# Mutating a nanobody against the resolvase RusA

The starting design is a 113-residue nanobody that lies across the β-strands of RusA, a prophage-encoded Holliday junction resolvase from Betaproteobacteria. All structures and outcomes here are computed predictions, and none has been checked by experiment.

Target sequence: MTEIAFTIPGTPIAKGRPRFARRGNYVTAYTPKKTANYESLVRIYASQAMQGVSVIDGAVSVSICLYVAPPASWPKKKRLSALNGEIYPTSRPDAENIAKAINDACNALVWADDSQIVDQFVSKRYSESARAVVQVRAL

Starting nanobody: QVQLVESGGGLVQPGRSLRLSCAASGYGFGYAYMAWYRQAPGKQRELVASINEFGSPFYADSVKGRFTISRDNGKNTVYLQMNSLKPEDTAVYYCNVDATDYWGQGTQVTVSS

Predicted complex (target, then binder):
């Protein structure tokens, strides 16, 4: 019986494409700084939630609920409609790319490998408090 | 900032029932995760039950079959129906939303002969 849940504060950041840098005579691939910073933040909150819990070694069900703030430039009426769930966030970043960043950050921390994820749910909504709410259930 | 108000606790005899409720405010519409925790004196706060945005519940083994969690999204309220109460259920009960570190004052449940 294991369920963990945690909230990552701040605007969710999508997994960016790998970038490349020359290092002497070599070209190396690296993760963009914004993605790397977000994944580090995810690991901090996931680690706190995993205190006293062993890495899950079986099938997991993962639910990720993403919240983004409505643009400050929107009229007050439009912002209220967004916060009431009447307007959906259809702009970038894509929900599935944000979920990939969160899942990658949880590898070897919450579960051993993301192949253990047998259920994946992702949603994106407006809220005054930008955040990602993560729930993991061992099946 | 989230505000949580728990209610419904009391002193009851073993085998009786109580219904807890918790109103949450501060995030506007829709919480992804609503949960009940409890803390007995000298013990760590422990998860009792949770319910996700799809209405799918989770229960700690110690309460499964006796407790039922439910939510009313229109009121941002989570409920805990506690049946067949035992002395071991004696604790302060706290609700939590979205697994944040914000906690209310809780509601005392005491099960005693």
């Amino acid at each position: 019986m294991t369920e963990i849940a945690f909230t990552i504060p701040g605007t969710p950041i999508a997994k960016g494409r790998p970038r490349f840098a020359r290092r002497g005579n070599y070209v190396t691939a690296y993760t963009p700084k914004k993605t790397a910073n977000y994944e580090s933040l995810v690991r901090i909150y996931a680690s706190q939630a995993m205190q006293g819990v062993s890495v899950i070694d079986g099938a997991v069900s993962v639910s990720i609920c993403l919240y983004v703030a409505p643009p400050a430039s929107w009229p007050k009426k439009k912002r209220l409609s967004a916060l009431n769930g009447e307007i959906y966030p259809t702009s970038r970043p894509d929900a599935e790319n944000i979920a990939k960043a969160i899942n990658d950050a949880c590898n070897a921390l919450v579960w051993a490998d993301d192949s253990q994820i047998v259920d994946q749910f992702v949603s994106k909504r407006y809220s005054e408090s930008a955040r990602a709410v993560v729930q993991v259930r061992a099946l | 900032q989230v505000q949580l108000v728990e209610s419904g606790g009391g002193l009851v005899q073993p085998g009786r029932s109580l219904r807890l409720s918790c109103a949450a405010s501060g995030y506007g519409f829709g919480y992804a995760y609503m949960a009940w925790y409890r803390q007995a004196p000298g013990k760590q706060r422990e998860l009792v039950a949770s319910i996700n945005e799809f209405g799918s519940p989770f229960y700690a083994d110690s309460v499964k079959g006796r407790f039922t969690i439910s939510r009313d999204n229109g009121k941002n309220t989570v409920y805990l129906q506690m049946n067949s109460l035992k002395p071991e259920d004696t604790a302060v009960y706290y609700c939590n939303v979205d697994a944040t570190d914000y906690w209310g004052q809780g509601t005392q449940v005491t099960v005693s002969s």

Residues are numbered sequentially along each chain, not by an antibody scheme. All three binding loops touch the target. In CDR1, Ala32 rests against target Cys65, Tyr67 and Val133, while Tyr33 hydrogen-bonds to target Glu3. That glutamate also meets framework Leu47 and CDR2 residues Ser50 and Phe58. In CDR3, Asp98 forms a salt bridge with target Arg131.

Each mutant is made from the running best, initially this design, and compared with it. Mutated positions always belong to the binder.

## 1. Phenylalanine 54 to tyrosine

Predicted affinity falls sharply with this CDR2 mutation. Phe54 has no stable target contact, yet adding one hydroxyl leaves the nanobody without a reliable pose. The contacts do not explain why, and the starting design stays.

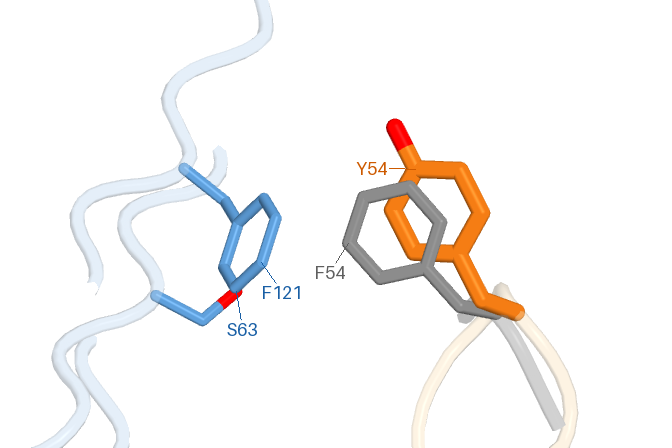
Phenylalanine 54 to tyrosine, overlaid on the earlier pose near target Ser63 and Phe121, with the old side chain gray, the new one orange and target residues blue. Each close-up shows one of several predicted models, with close polar atoms joined by dashes; the description keeps to bonds found in a majority of the models.

## 2. Glutamate 53 to phenylalanine, proline 57 to arginine

Predicted affinity rises, and this CDR2 double mutant becomes the running best. Glu53 touches only target Cys65, whereas Phe53 also reaches Ser123 and Arg125. Position 57 only grazes target Arg137 before and after.

Nearby, binder Asn52 gains a hydrogen bond to target Gln135 and binder Phe54 meets target Ser63, although a backbone bond to target Arg137 and a contact with Thr2 disappear. A ring may cover these strands better than a carboxylate, but neither mutation is tested alone.

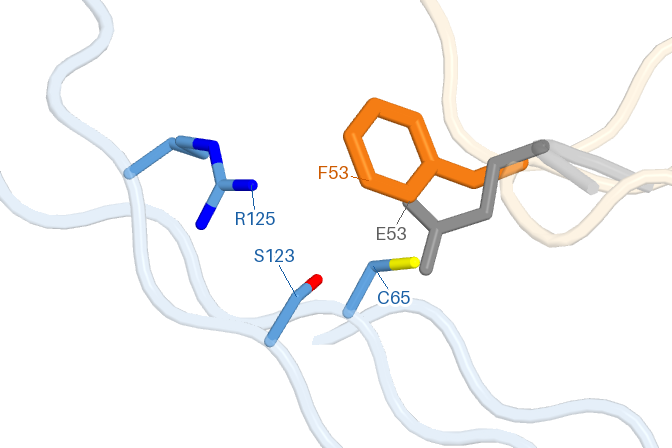
Glutamate 53 to phenylalanine, with target Cys65, Ser123 and Arg125.

## 3. Phenylalanine 53 to isoleucine

Predicted affinity holds about level. Isoleucine gives up the ring's packing against target Ser123 and Arg125 and only brushes Cys65. That packing therefore seems less important than mutant 2 suggests. The running best keeps Phe53.

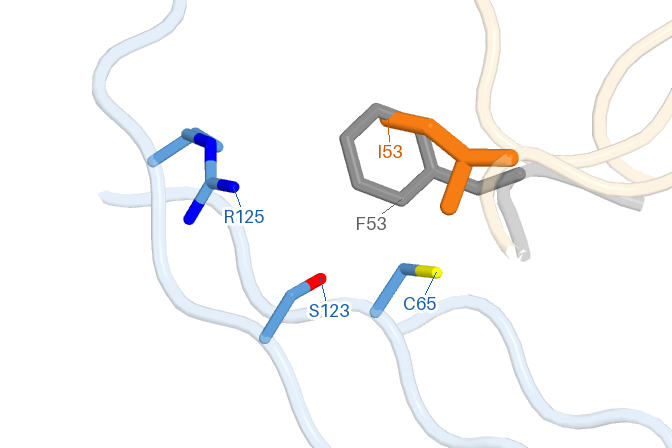
Phenylalanine 53 to isoleucine, with target Cys65, Ser123 and Arg125.

## 4. Phenylalanine 53 to tryptophan

The larger ring leaves predicted affinity essentially unchanged. Of phenylalanine's contacts, tryptophan retains only a light touch on target Ser123. Binder Phe54 also loses target Cys65 and Val122, and binder Leu47 loses target Glu3. Position 53 appears to tolerate varied hydrophobic shapes, and Phe53 stays.

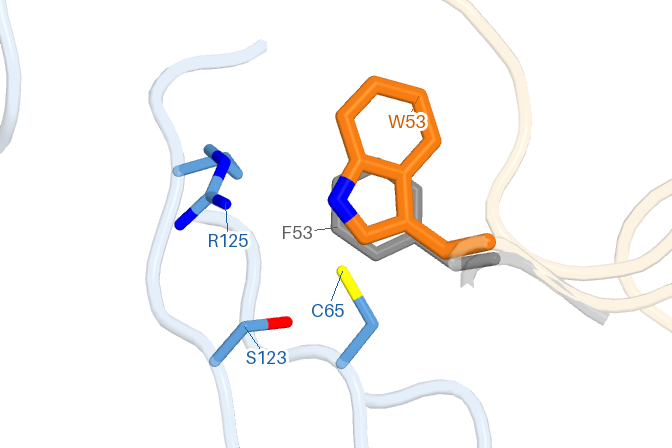
Phenylalanine 53 to tryptophan, with target Cys65, Ser123 and Arg125.

## 5. Tyrosine 33 to glutamine

This CDR1 mutation brings a large fall in predicted affinity and is discarded. Tyr33 hydrogen-bonds to target Glu3 and lies against Ala5 and Gln135, while the mutant cannot be placed with confidence. Glutamine can form hydrogen bonds too, but may lack the reach or packing surface needed here.

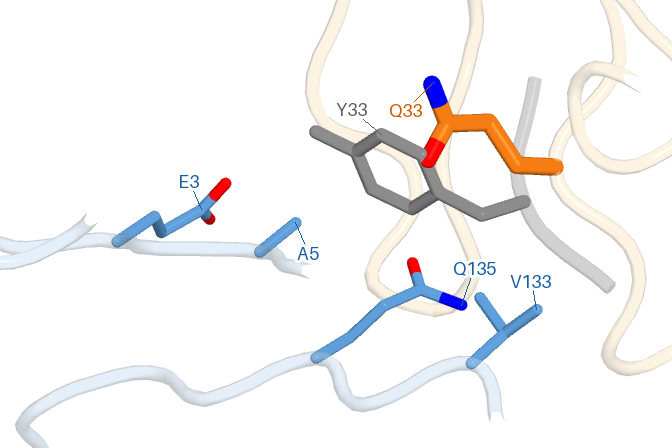
Tyrosine 33 to glutamine, with target Glu3, Ala5, Val133 and Gln135.

## 6. Phenylalanine 58 to serine

Predicted affinity falls steeply, so Phe58 is retained. Its ring in CDR2 covers target Met1, Glu3 and Arg137, and with serine no dependable pose emerges. A small polar side chain probably cannot replace that broad contact.

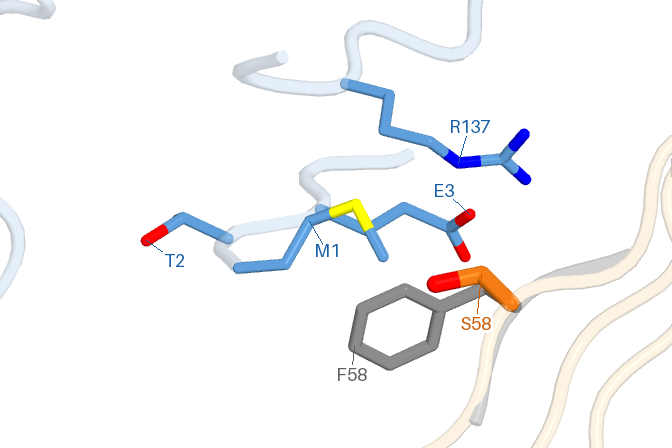
Phenylalanine 58 to serine, overlaid on the earlier pose near target Met1, Thr2, Glu3 and Arg137.

## 7. Serine 50 to glycine, phenylalanine 53 to tyrosine

Predicted affinity falls far below the running best, which stands. Tyr53 still meets target Cys65 and Ser123 and now hydrogen-bonds to Arg125, but Gly50 loses serine's bond to target Glu3. Given the tolerance at position 53, the missing serine is the likelier cause, though the pair does not isolate it.

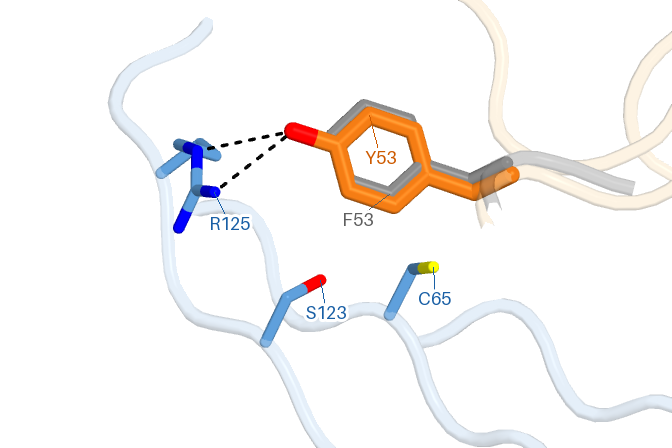
Phenylalanine 53 to tyrosine, with target Cys65, Ser123 and Arg125.

## 8. Glycine 28 to arginine

This CDR1 mutation brings a rise in predicted affinity and joins the running best. Gly28 makes no lasting contact, whereas Arg28 lies against Leu80 and Leu83 on a target helix and forms a backbone hydrogen bond with target Glu128. Arginine's long hydrocarbon stem plausibly suits the leucines, so the benefit need not come from charge.

Its neighbors adjust too. Binder Tyr27 gains contact with target Glu128 and a hydrogen bond to Ser129, while binder Phe29 trades target Asn84 for Tyr67.

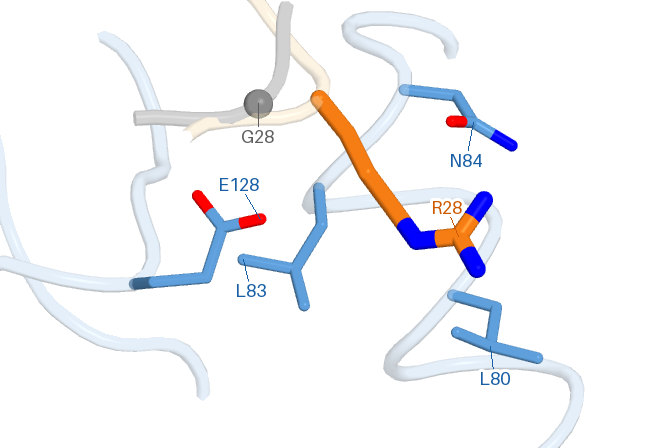
Glycine 28 to arginine, with target Leu80, Leu83, Asn84 and Glu128.

## 9. Tyrosine 33 to leucine

With leucine, predicted affinity falls heavily, and the running best is unchanged. Tyrosine's contacts with target Glu3, Ala5 and Gln135 give way to an uncertain pose. Leucine is shorter, and its side chain cannot hydrogen-bond. Taken with mutant 5, this suggests that position 33 needs both length and a hydrogen-bond donor.

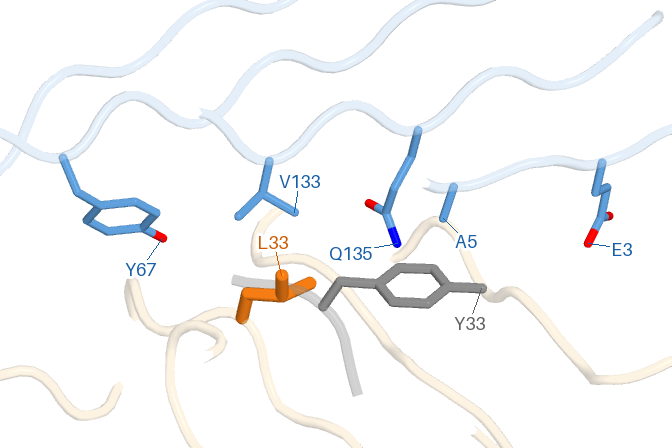
Tyrosine 33 to leucine, with target Glu3, Ala5, Tyr67, Val133 and Gln135.

## 10. Alanine 32 to tryptophan, serine 56 to tyrosine

Predicted affinity falls sharply, and neither mutation is kept. Ala32 fits against target Cys65, Tyr67 and Val133, and Ser56 in CDR2 hydrogen-bonds to target Arg137. With two bulky rings in their place, no convincing pose is found. Crowding is a reasonable inference, but it could arise at either site.

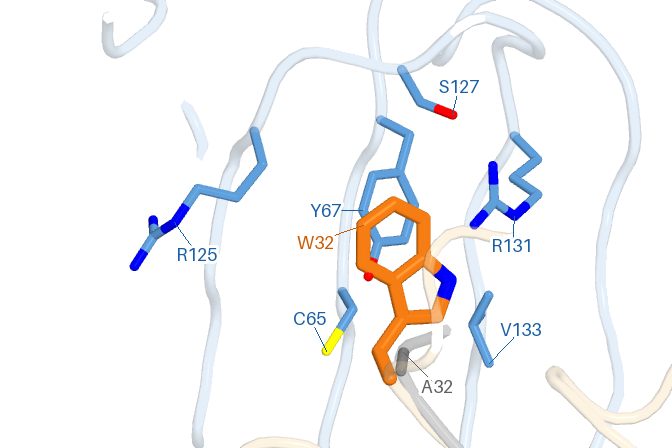
Alanine 32 to tryptophan, overlaid on the earlier pose near target residues including Cys65, Tyr67 and Val133.

## 11. Phenylalanine 29 to serine, tyrosine 33 to arginine

Predicted affinity rises, and both CDR1 mutations enter the running best. Ser29 gives up the ring's packing with target Tyr67, Gly85 and Arg125, keeps the backbone bond to Leu83, and adds hydrogen bonds to Ser127 and Glu128 in a target loop. Arg33 forms a salt bridge with target Glu3, preserves packing with Ala5 and Gln135, and hydrogen-bonds to Gln135. Binder Tyr27 and Asn52 lose their bonds to target Ser129 and Gln135, respectively.

Arginine fits the proposed need for a long donor, and serine seems suited to the polar loop. Their separate contributions remain unknown.

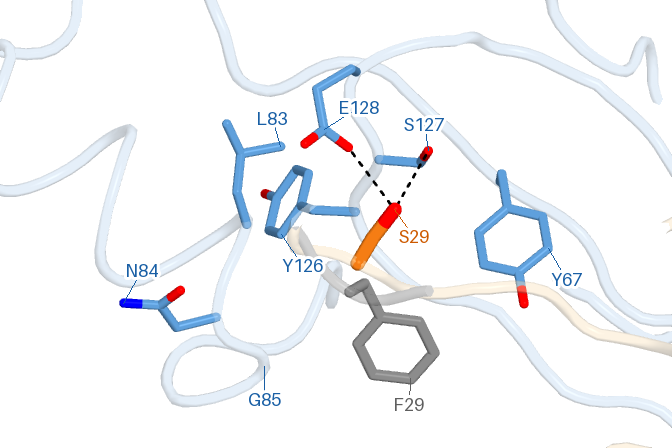
Phenylalanine 29 to serine, with target residues including Tyr67, Leu83, Ser127 and Glu128.

## 12. Tyrosine 27 to histidine, aspartate 98 to alanine

A large fall in predicted affinity rules out this pair. Tyr27 in CDR1 rests on target Glu128, Ser129 and Arg131. Asp98 pairs with that same arginine, touches target Val133 and makes a backbone hydrogen bond with Thr7. The mutant has no trustworthy pose. Losing the salt bridge may be costly, but the smaller ring at 27 could also matter.

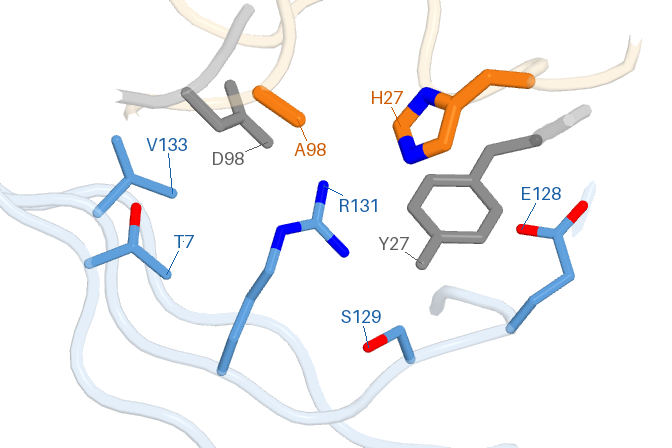
Aspartate 98 to alanine and tyrosine 27 to histidine, overlaid on the earlier pose near target Thr7, Glu128, Ser129, Arg131 and Val133.

## 13. Arginine 28 to asparagine, serine 56 to threonine

Predicted affinity falls by a wide margin, and both mutations are dropped. Asn28 keeps none of arginine's contacts with target Leu80, Leu83, Asn84 and Glu128. Thr56 only skims target Arg137, to which serine hydrogen-bonds.

CDR1 also rearranges: Ser29 loses its backbone bond to target Leu83, Tyr27 leaves target Glu128 and Ser129 and bonds to Arg131, and Tyr31 picks up target Tyr67 and Gly85. The new contacts apparently do not compensate, and either mutation may contribute.

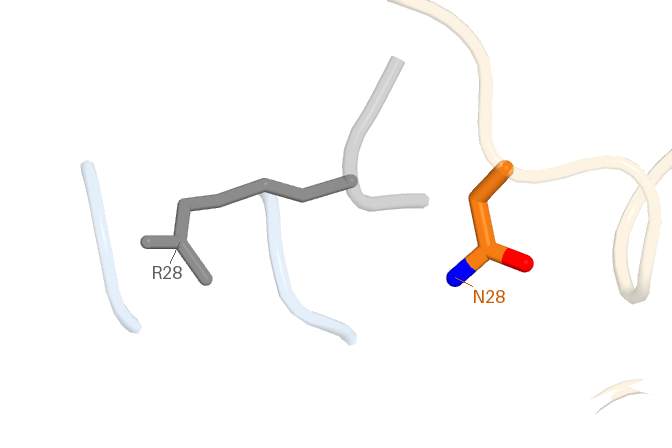
Arginine 28 to asparagine, with the earlier binder overlaid on the new pose.

## 14. Glycine 30 to serine

Predicted affinity falls, so Gly30 stays in CDR1. Glycine only grazes target Arg131, and serine finds no stable partner. The losses appear nearby, where binder Tyr27 leaves target Glu128 and Ser129 and binder Arg28 leaves target Leu80. Glycine may permit a backbone shape that positions these neighbors.

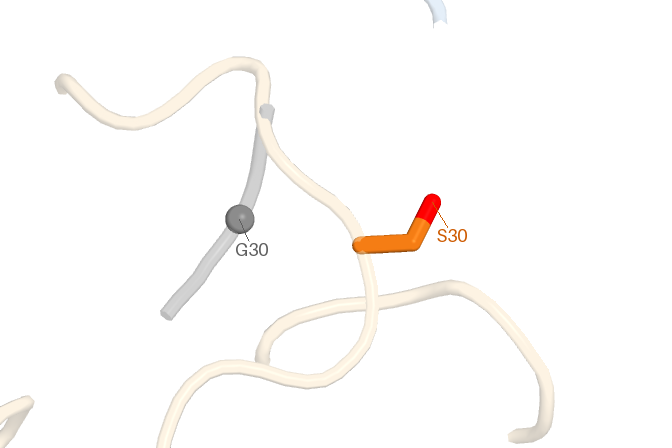
Glycine 30 to serine in close-up.

## 15. Glycine 26 to tyrosine, phenylalanine 58 to glutamate

Predicted affinity falls steeply, leaving the running best in place. Gly26 in CDR1 scarcely meets target Glu128, while Phe58 covers target Met1, Glu3 and Arg137. The mutant cannot be docked reliably. Removing the ring echoes mutant 6, and glutamate might repel Glu3, although Tyr26 could also disturb its loop.

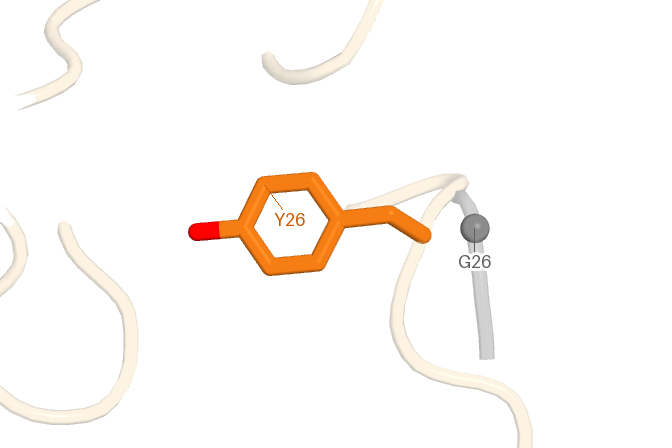
Glycine 26 to tyrosine, overlaid on the earlier pose.

## The final design and what the target wants

The overall best is mutant 11, whose predicted affinity is far above that of the start and whose interface is modelled with confidence. It carries Arg28, Ser29, Arg33, Phe53 and Arg57.

Final nanobody: QVQLVESGGGLVQPGRSLRLSCAASGYRSGYARMAWYRQAPGKQRELVASINFFGSRFYADSVKGRFTISRDNGKNTVYLQMNSLKPEDTAVYYCNVDATDYWGQGTQVTVSS

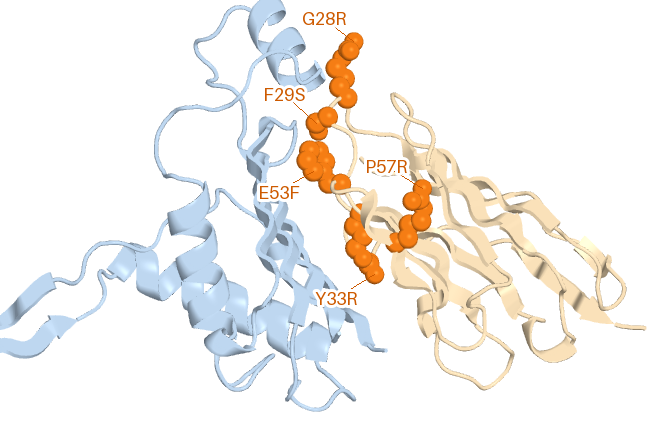
The whole final complex, with the target pale blue, the binder pale orange and side chains that differ from the start as orange spheres.

The predictions favor a binder that surrounds target Glu3 with a long hydrogen-bond donor at 33, a serine at 50 and an aromatic ring at 58. In CDR1, they favor a long side chain such as arginine at 28, against target Leu80 and Leu83. A small polar residue at 29, tested only together with Arg33, suits the target loop at Ser127 and Glu128.

Across the target's strands, the preferred design keeps a small Ala32 and a hydrophobic Phe54, while position 53 accepts phenylalanine, isoleucine or tryptophan. Binder Tyr27 and Asp98 hold target Arg131, and binder Ser56 bonds to target Arg137. The evidence for these three and Ala32 comes only from paired mutations.

The predictions argue against glutamine or leucine at 33, removing the ring at 58, adding a hydroxyl at 54, and serine in place of Gly30. The last two show that a position can matter even when it makes little direct contact.